A leucine on one of the target's helices sat at the heart of the site, with three binder side chains gathered around it. Acidic residues and a tyrosine lay nearby, and the site continued onto a set of strands. The target was a bacterial HicB-like antitoxin domain-containing protein, and the binder a helical miniprotein of 77 residues. All structures and binding effects described here were computed, not measured.

Target sequence: MKKVKDVYKKLSALVWKEKDWYVAKCVEIKVASQGKTKKDALSNLKEALELYFEDEPSFEKLPSLREVSLEEIKISYA

Starting binder: SEPRKAELLAEVRGMLIRIKALVPLVKDPRIRAAFAKKHKILANMYNVAMRHDFSEEEIETLHRLTRRNLRKLEGAV

Structure prediction before any mutation:
């Protein structure tokens, strides 16, 4: 009989499309995944992150990011 | 660096091949299925890293996860 420990950590993901794939990268942990849809990319990323934490490291050692946002920056170029 | 990234990815590929060969040797079917699932997750991450431009740090994380999984599997066989 397995018990799942009911400990949840919120992590941030960047998702974008490259060619025919959606790529999902975790902001806090250097783990990435992909999928044919955004939903699949995030689901696969979740599985990869769960594997990352299964054996190590402690959740308490993660960087604590606050007020995470995506911003647009206009630049000049020739 | 690109030579460093290529070296790490080659090592990951070799370890994934070995994991694939060892999984069927695990006697307990529930433990075998758990390792087969972990292999699938790692192989997908490898395919992503080969298909997209990942950072050296992301590839190092994949390498570390793959090595840990291989070491645990070797102990279970």
């Amino acid at each position: 009989m397995k018990k799942v420990k009911d400990v949840y950590k919120k992590l941030s993901a960047l998702v974008w499309k490259e060619k025919d794939w959606y790529v999902a990268k975790c902001v806090e942990i250097k783990v990435a995944s992909q999928g044919k849809t955004k939903k699949d990319a995030l689901s696969n990323l979740k599985e990869a992150l769960e594997l990352y934490f299964e054996d190590e490291p402690s959740f308490e050692k993660l960087p604590s990011l606050r007020e995470v946002s995506l911003e647009e920056i206009k630049i000049s170029y020739a | 660096s690109e030579p460093r990234k290529a070296e790490l990815l080659a090592e990951v590929r070799g370890m994934l091949i070995r994991i694939k060969a060892l999984v069927p040797l695990v006697k307990d079917p529930r433990i075998r299925a758990a390792f087969a699932k972990k292999h699938k997750i790692l192989a997908n991450m490898y395919n992503v890293a080969m298909r997209h431009d990942f950072s050296e740090e992301e590839i190092e994380t994949l390498h570390r996860l793959t090595r840990r999984n291989l070491r645990k599997l070797e102990g279970a066989v």

The binder met the target through helices 2 and 3 and the loop between them. Each design was made from the best binder so far, the template, and its mutations were kept only if predicted binding improved. Mutated positions always belong to the binder.

## Design 1: I41Y and L42F

On helix 2, I41 lay against target E47, A48 and L51, and L42 also touched L51. Seemingly, the I41Y/L42F variant's predicted affinity was lower than the template's. It could not be placed reliably on the target, so I can only suspect that two rings crowded the space around L51.

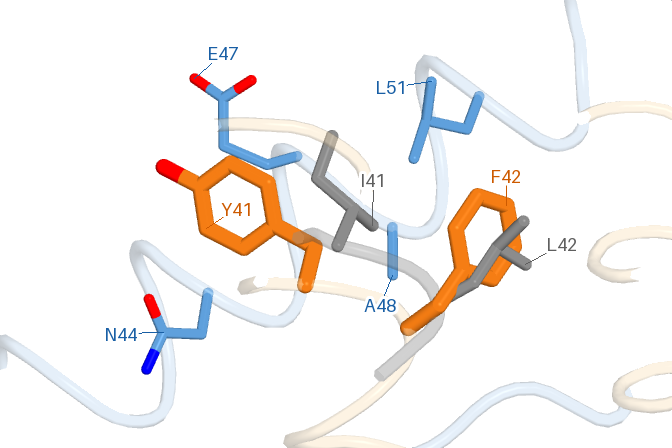
I41Y and L42F are shown near target N44, E47, A48 and L51, with old side chains gray, new ones orange and target residues blue. These views use one predicted model apiece and draw its polar contacts as dashes; the text counts only contacts that most of the models share.

## Design 2: K38V and V48M

On helix 2, K38 touched target L51 and formed a salt bridge with E54, while V48 rested on target S33 and Q34. K38V with V48M was likely a wash for predicted binding. V38 kept the L51 contact, M48 additionally reached target A32, and binder H52 met target W21. The added packing may have offset the lost bridge.

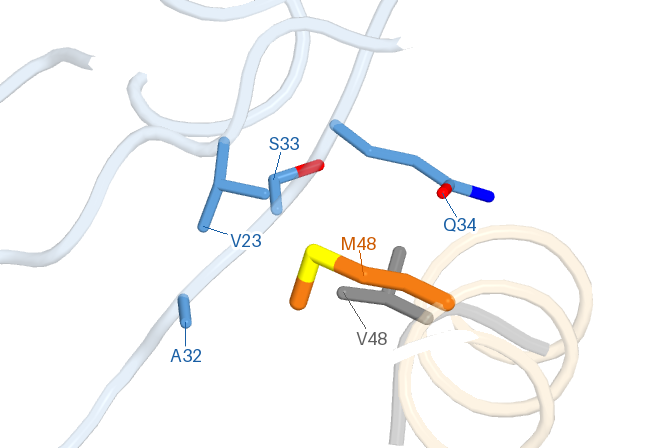
V48M is shown with target V23, A32, S33 and Q34.

## Design 3: A6K and A36K

Neither A6 on helix 1 nor A36 on helix 2 had a lasting contact with the target. For A6K with A36K, predicted binding was steady. The lysines found no partners either, which probably explains why the extra charge mattered little.

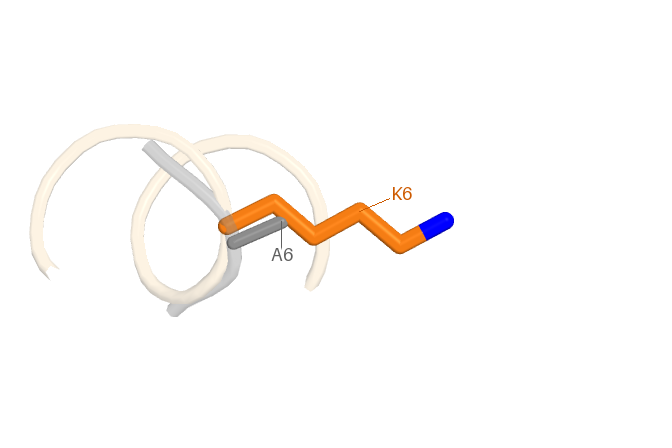
A6K is shown with no target residue close enough to draw.

## Design 4: I41H and E57W

I41 covered target E47, A48 and L51, and E57 on helix 3 leaned on target K30. The I41H/E57W variant's modelled affinity seemed about the same as the template's. H41 contacted only E47, now with a hydrogen bond, and W57 stayed on K30. Binder M45 also reached target V31, and binder R51 paired with target E18. These gains perhaps balanced the lost isoleucine packing.

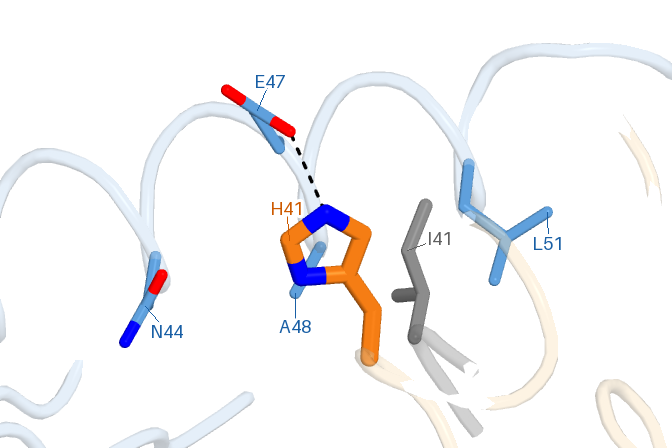
I41H is shown with target N44, E47, A48 and L51.

## Design 5: L65M and R68I

On helix 3, L65 sat against target Y52, while R68 only grazed target Y52, D55 and E56. L65M with R68I was predicted to be a large improvement, and this became the template. M65 spanned target L51 and Y52, and I68 settled against D55. Flexible methionine may have fitted the hydrophobic patch better, and isoleucine may have packed more firmly than a mobile arginine, but neither was tested alone.

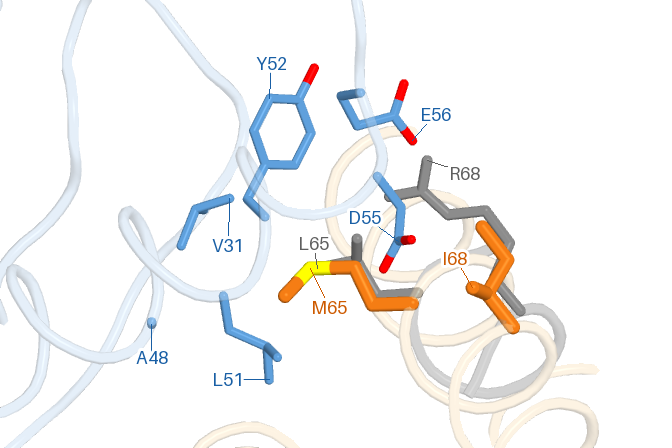
L65M and R68I are shown with target L51, Y52, D55 and E56.

## Design 6: I19M

I19, on helix 1, made no consistent contact with the target. For I19M, computed binding was essentially unchanged. The methionine also stayed out of the interface, so the exchange presumably altered little that the target could feel.

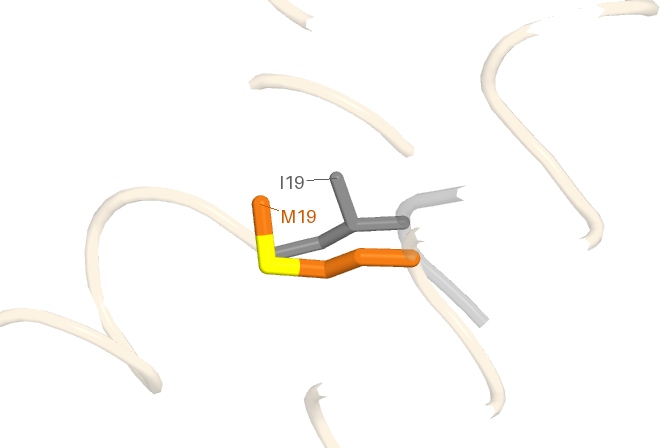
I19M is shown with no target residue in drawing range.

## Design 7: R51T and T61E

R51 on helix 2 lay on target W21 and hydrogen-bonded to Q34, and T61 on helix 3 touched target Y52. The R51T/T61E variant's predicted affinity fell below the template's. T51 merely brushed target E18 and Q34, while E61 remained on Y52. Losing arginine's reach could account for this, as could putting a carboxylate against the tyrosine.

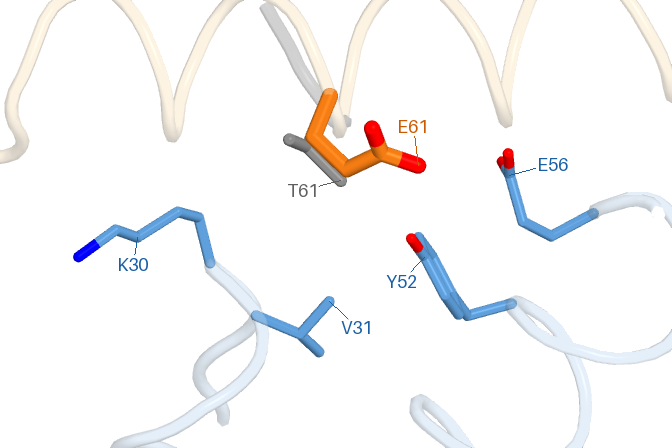
T61E is shown with target K30, V31, Y52 and E56.

## Design 8: V48Q and T61W

V48 contacted target S33 and Q34, and T61 contacted target Y52. V48Q with T61W was a large predicted setback. No trustworthy arrangement of the complex emerged. Both replacements were bigger and might have held the surfaces apart, but there were no contacts to check that against.

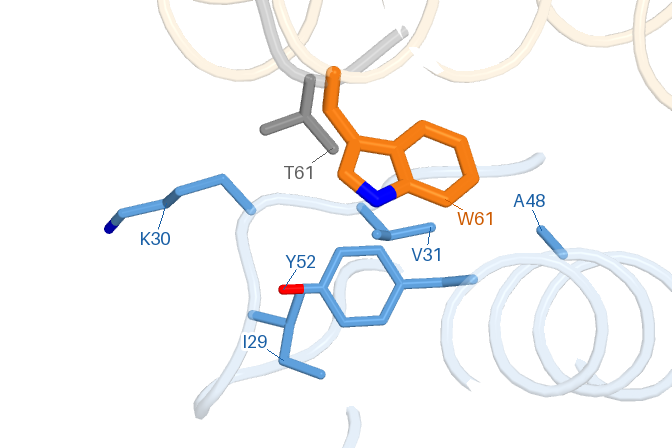
T61W is shown with target I29, K30, V31, A48 and Y52.

## Design 9: G14A

G14 lay on helix 1, without a regular partner on the target. For G14A, modelled binding held level. A14 gained no partner either. Alanine generally suits a helix better than glycine, but any such benefit did not show at the interface.

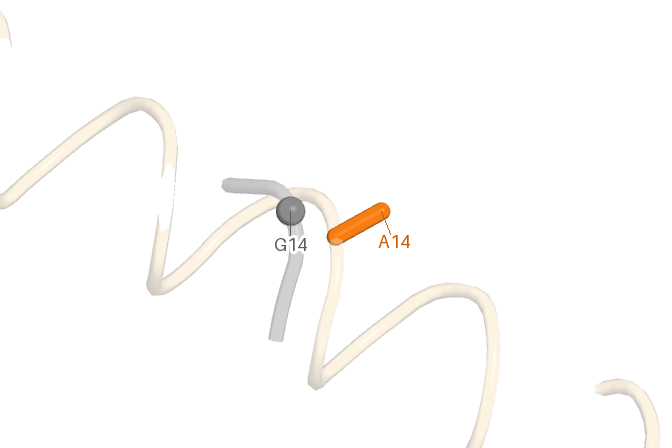
G14A is shown with no target residue near enough to appear.

## Design 10: K40R and H52L

K40 on helix 2 had no stable target contact, whereas H52 in the loop touched target E18 and V23 and hydrogen-bonded to E18. The K40R/H52L variant's predicted affinity was higher than the template's, so both mutations were carried forward. R40 remained unengaged, and L52 kept both packing partners without the hydrogen bond. A nonpolar side chain plausibly suited V23, although the two mutations were never separated.

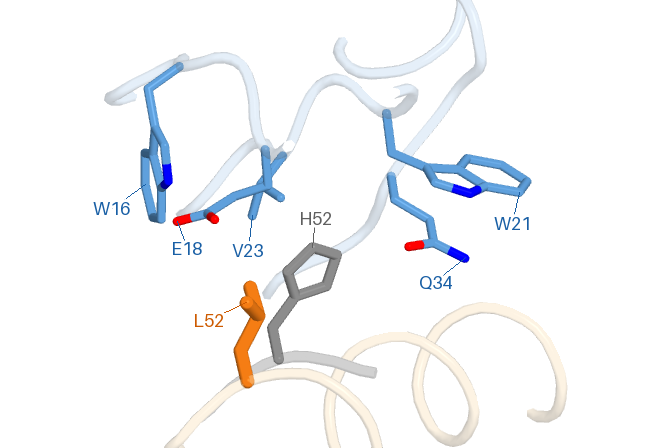
H52L is shown with target W16, E18, W21, V23 and Q34.

## Design 11: V48F and E58Y

V48 faced target S33 and Q34, while E58 on helix 3 formed a salt bridge with target K25 and touched K30. V48F with E58Y was likely a major setback for computed binding. F48 met target V23, A32 and Q34, Y58 shifted to target V31 and A32, and binder F54 lost target K25. Added bulk against the strands and the missing bridge may both have hurt.

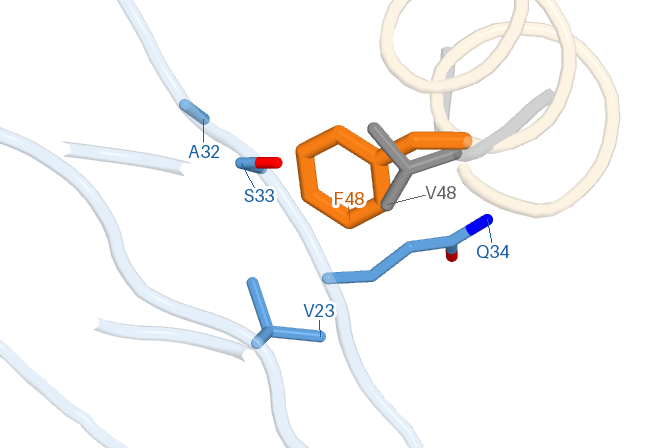
V48F is shown with target V23, A32, S33 and Q34.

## Design 12: L42Y

L42 was nestled against target L51. For L42Y, predicted binding was much lower. Y42 still touched L51 and even hydrogen-bonded to target D55, but binder M45 came away from target A48. The ring probably disturbed the close fit between the helices, at a cost that the new bond could not repay.

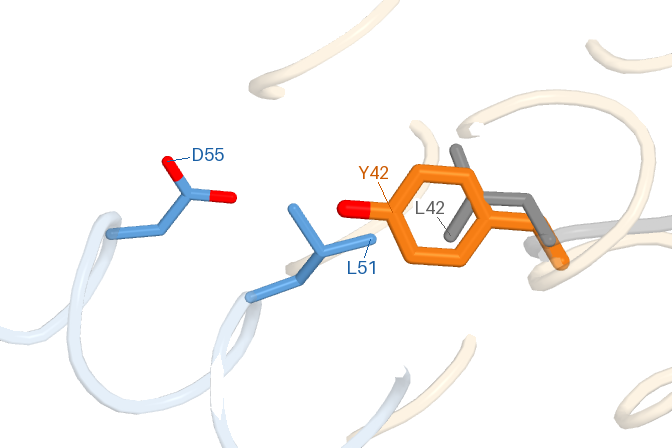
L42Y is shown with target L51 and D55.

## Design 13: I41E and E57W

I41 lay across target E47, A48 and L51, with E57 against target K30. The I41E/E57W variant's modelled affinity was far below the template's. E41 retained only E47, placing two negative charges together, and W57 stayed on K30. Binder N44 gained target Q34, while binder F54 lost target K25. Since E57W had been tolerated in design 4, repulsion and lost packing at position 41 seemed the likelier cause.

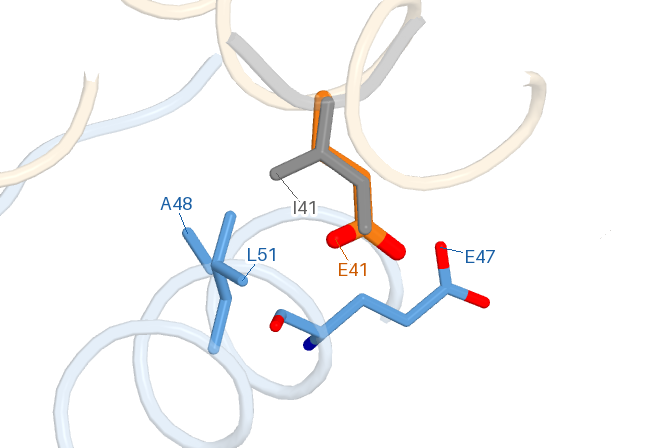
I41E is shown with target E47, A48 and L51.

## Design 14: V48S and E58Y

V48 rested on target S33 and Q34, and E58 paired with target K25 and touched K30. V48S with E58Y was predicted to be a setback. S48 hydrogen-bonded to Q34, and Y58 spread over target K25, K30, V31 and A32, perhaps a poor exchange for the salt bridge. The loss was smaller than in design 11, suggesting that serine suited position 48 better than phenylalanine did.

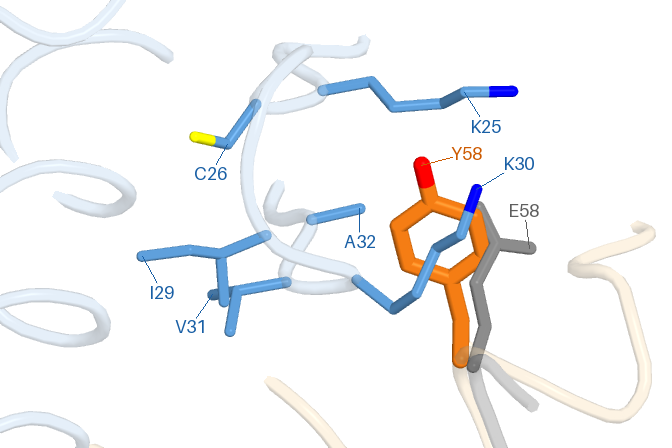
E58Y is shown with target K25, K30, V31 and A32.

## Design 15: L42F and F54Y

L42 touched target L51, and F54 in the loop lay on target K25 and A32. For L42F with F54Y, computed binding dropped sharply. F42 kept L51, but Y54 kept only A32. Binder L52 moved from target E18 to W16, and binder N44 and R64 gained packing against target Q34 and E56, respectively. The result fitted a dislike of rings at position 42, though F54Y may have contributed.

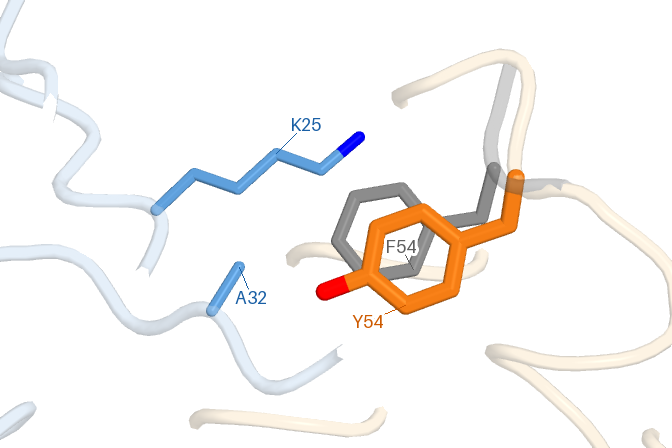
F54Y is shown with target K25 and A32.

## Design 16: L52R and R64N

L52 sat on target E18 and V23, and R64 on helix 3 formed a salt bridge with target E56. The L52R/R64N variant's expected affinity was lower than the template's. R52 turned to target W16, and N64 had no lasting partner. Binder N44 picked up target Q34 as binder F54 left target K25. Either the lost loop packing or the lost bridge could have been responsible.

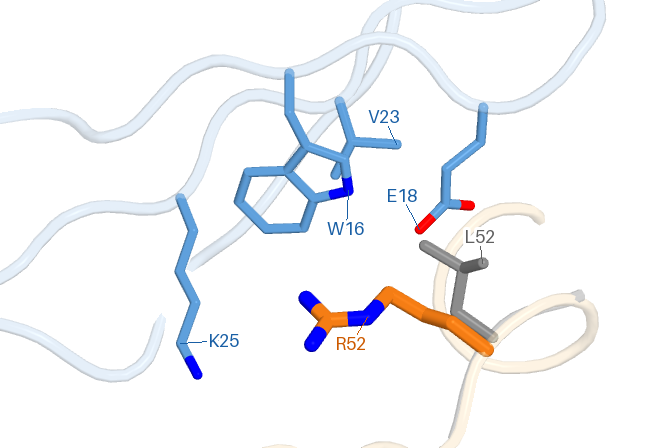
L52R is shown with target W16, E18, V23 and K25.

## Design 17: M45S and E58R

M45 on helix 2 covered target A48, while E58 bridged to target K25 and leaned on K30. M45S with E58R was likely a step back in predicted binding. S45 hydrogen-bonded to the target backbone at A32, and R58 did so at C26 and V31, but near the positive K25 and K30. Binder T61 gained target K30, and binder F54 lost target K25. Repulsion and reduced hydrophobic packing probably outweighed the new bonds.

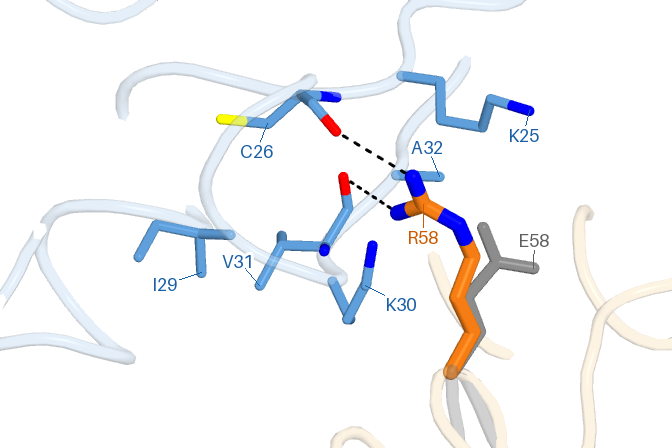
E58R is shown with target K25, C26, K30 and V31.

## Design 18: V48G

V48 stood against target S33 and Q34. For V48G, predicted binding was higher, and the mutation was kept. G48 scarcely reached Q34, but the backbone of binder N44 now hydrogen-bonded to that residue, and binder L52 added target W21 and Q34. Binder K37 lost a salt bridge with target E47, and binder F54 lost target K25. Removing the side chain apparently let the helix and loop settle closer to the strands.

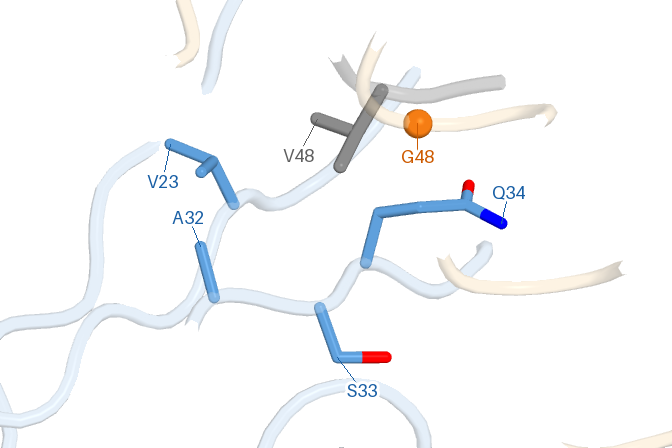
V48G is shown with target V23, A32, S33 and Q34.

## The resulting binder

Design 18 was the best overall, carrying K40R, V48G, H52L, L65M and R68I. Its predicted binding was far better than the starting binder's, and its interface was modelled with confidence.

Final binder: SEPRKAELLAEVRGMLIRIKALVPLVKDPRIRAAFAKKHRILANMYNGAMRLDFSEEEIETLHRMTRINLRKLEGAV

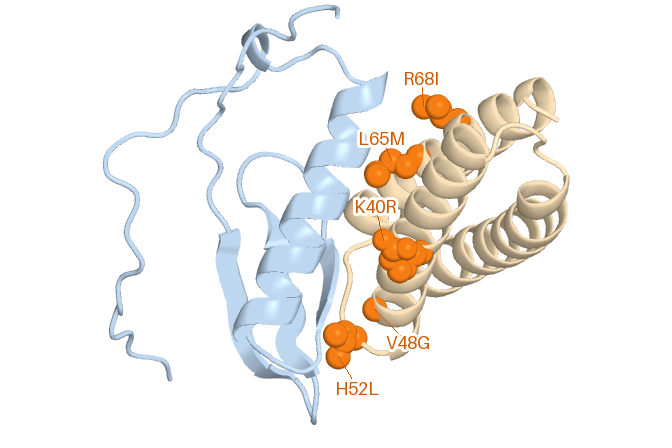
The final complex is shown with the target pale blue, the binder pale orange and side chains that differ from the start as orange spheres.

Against the target's helix, the predictions favored nonpolar, nonaromatic side chains: binder I41, L42, M45 and M65 around target A48, L51 and Y52, with binder I68 against target D55. Against the strands, they favored glycine at binder position 48, hydrogen bonds from binder N44 to target S33 and Q34, and hydrophobic L52 and F54 in the binder's loop. Complementary charges completed the best interface, with binder K38, E58, R64 and K72 pairing with target E54, K25, E56 and D55, respectively, although the K38 bridge was expendable in one variant.

Mutations confined to positions outside the interface made little predicted difference. The predictions disfavored rings at binder position 42 and, on the weaker evidence of paired mutations, phenylalanine or glutamine at 48, tryptophan or glutamate at 61, the loss of E58, and like charges beside target E47, K25 or K30.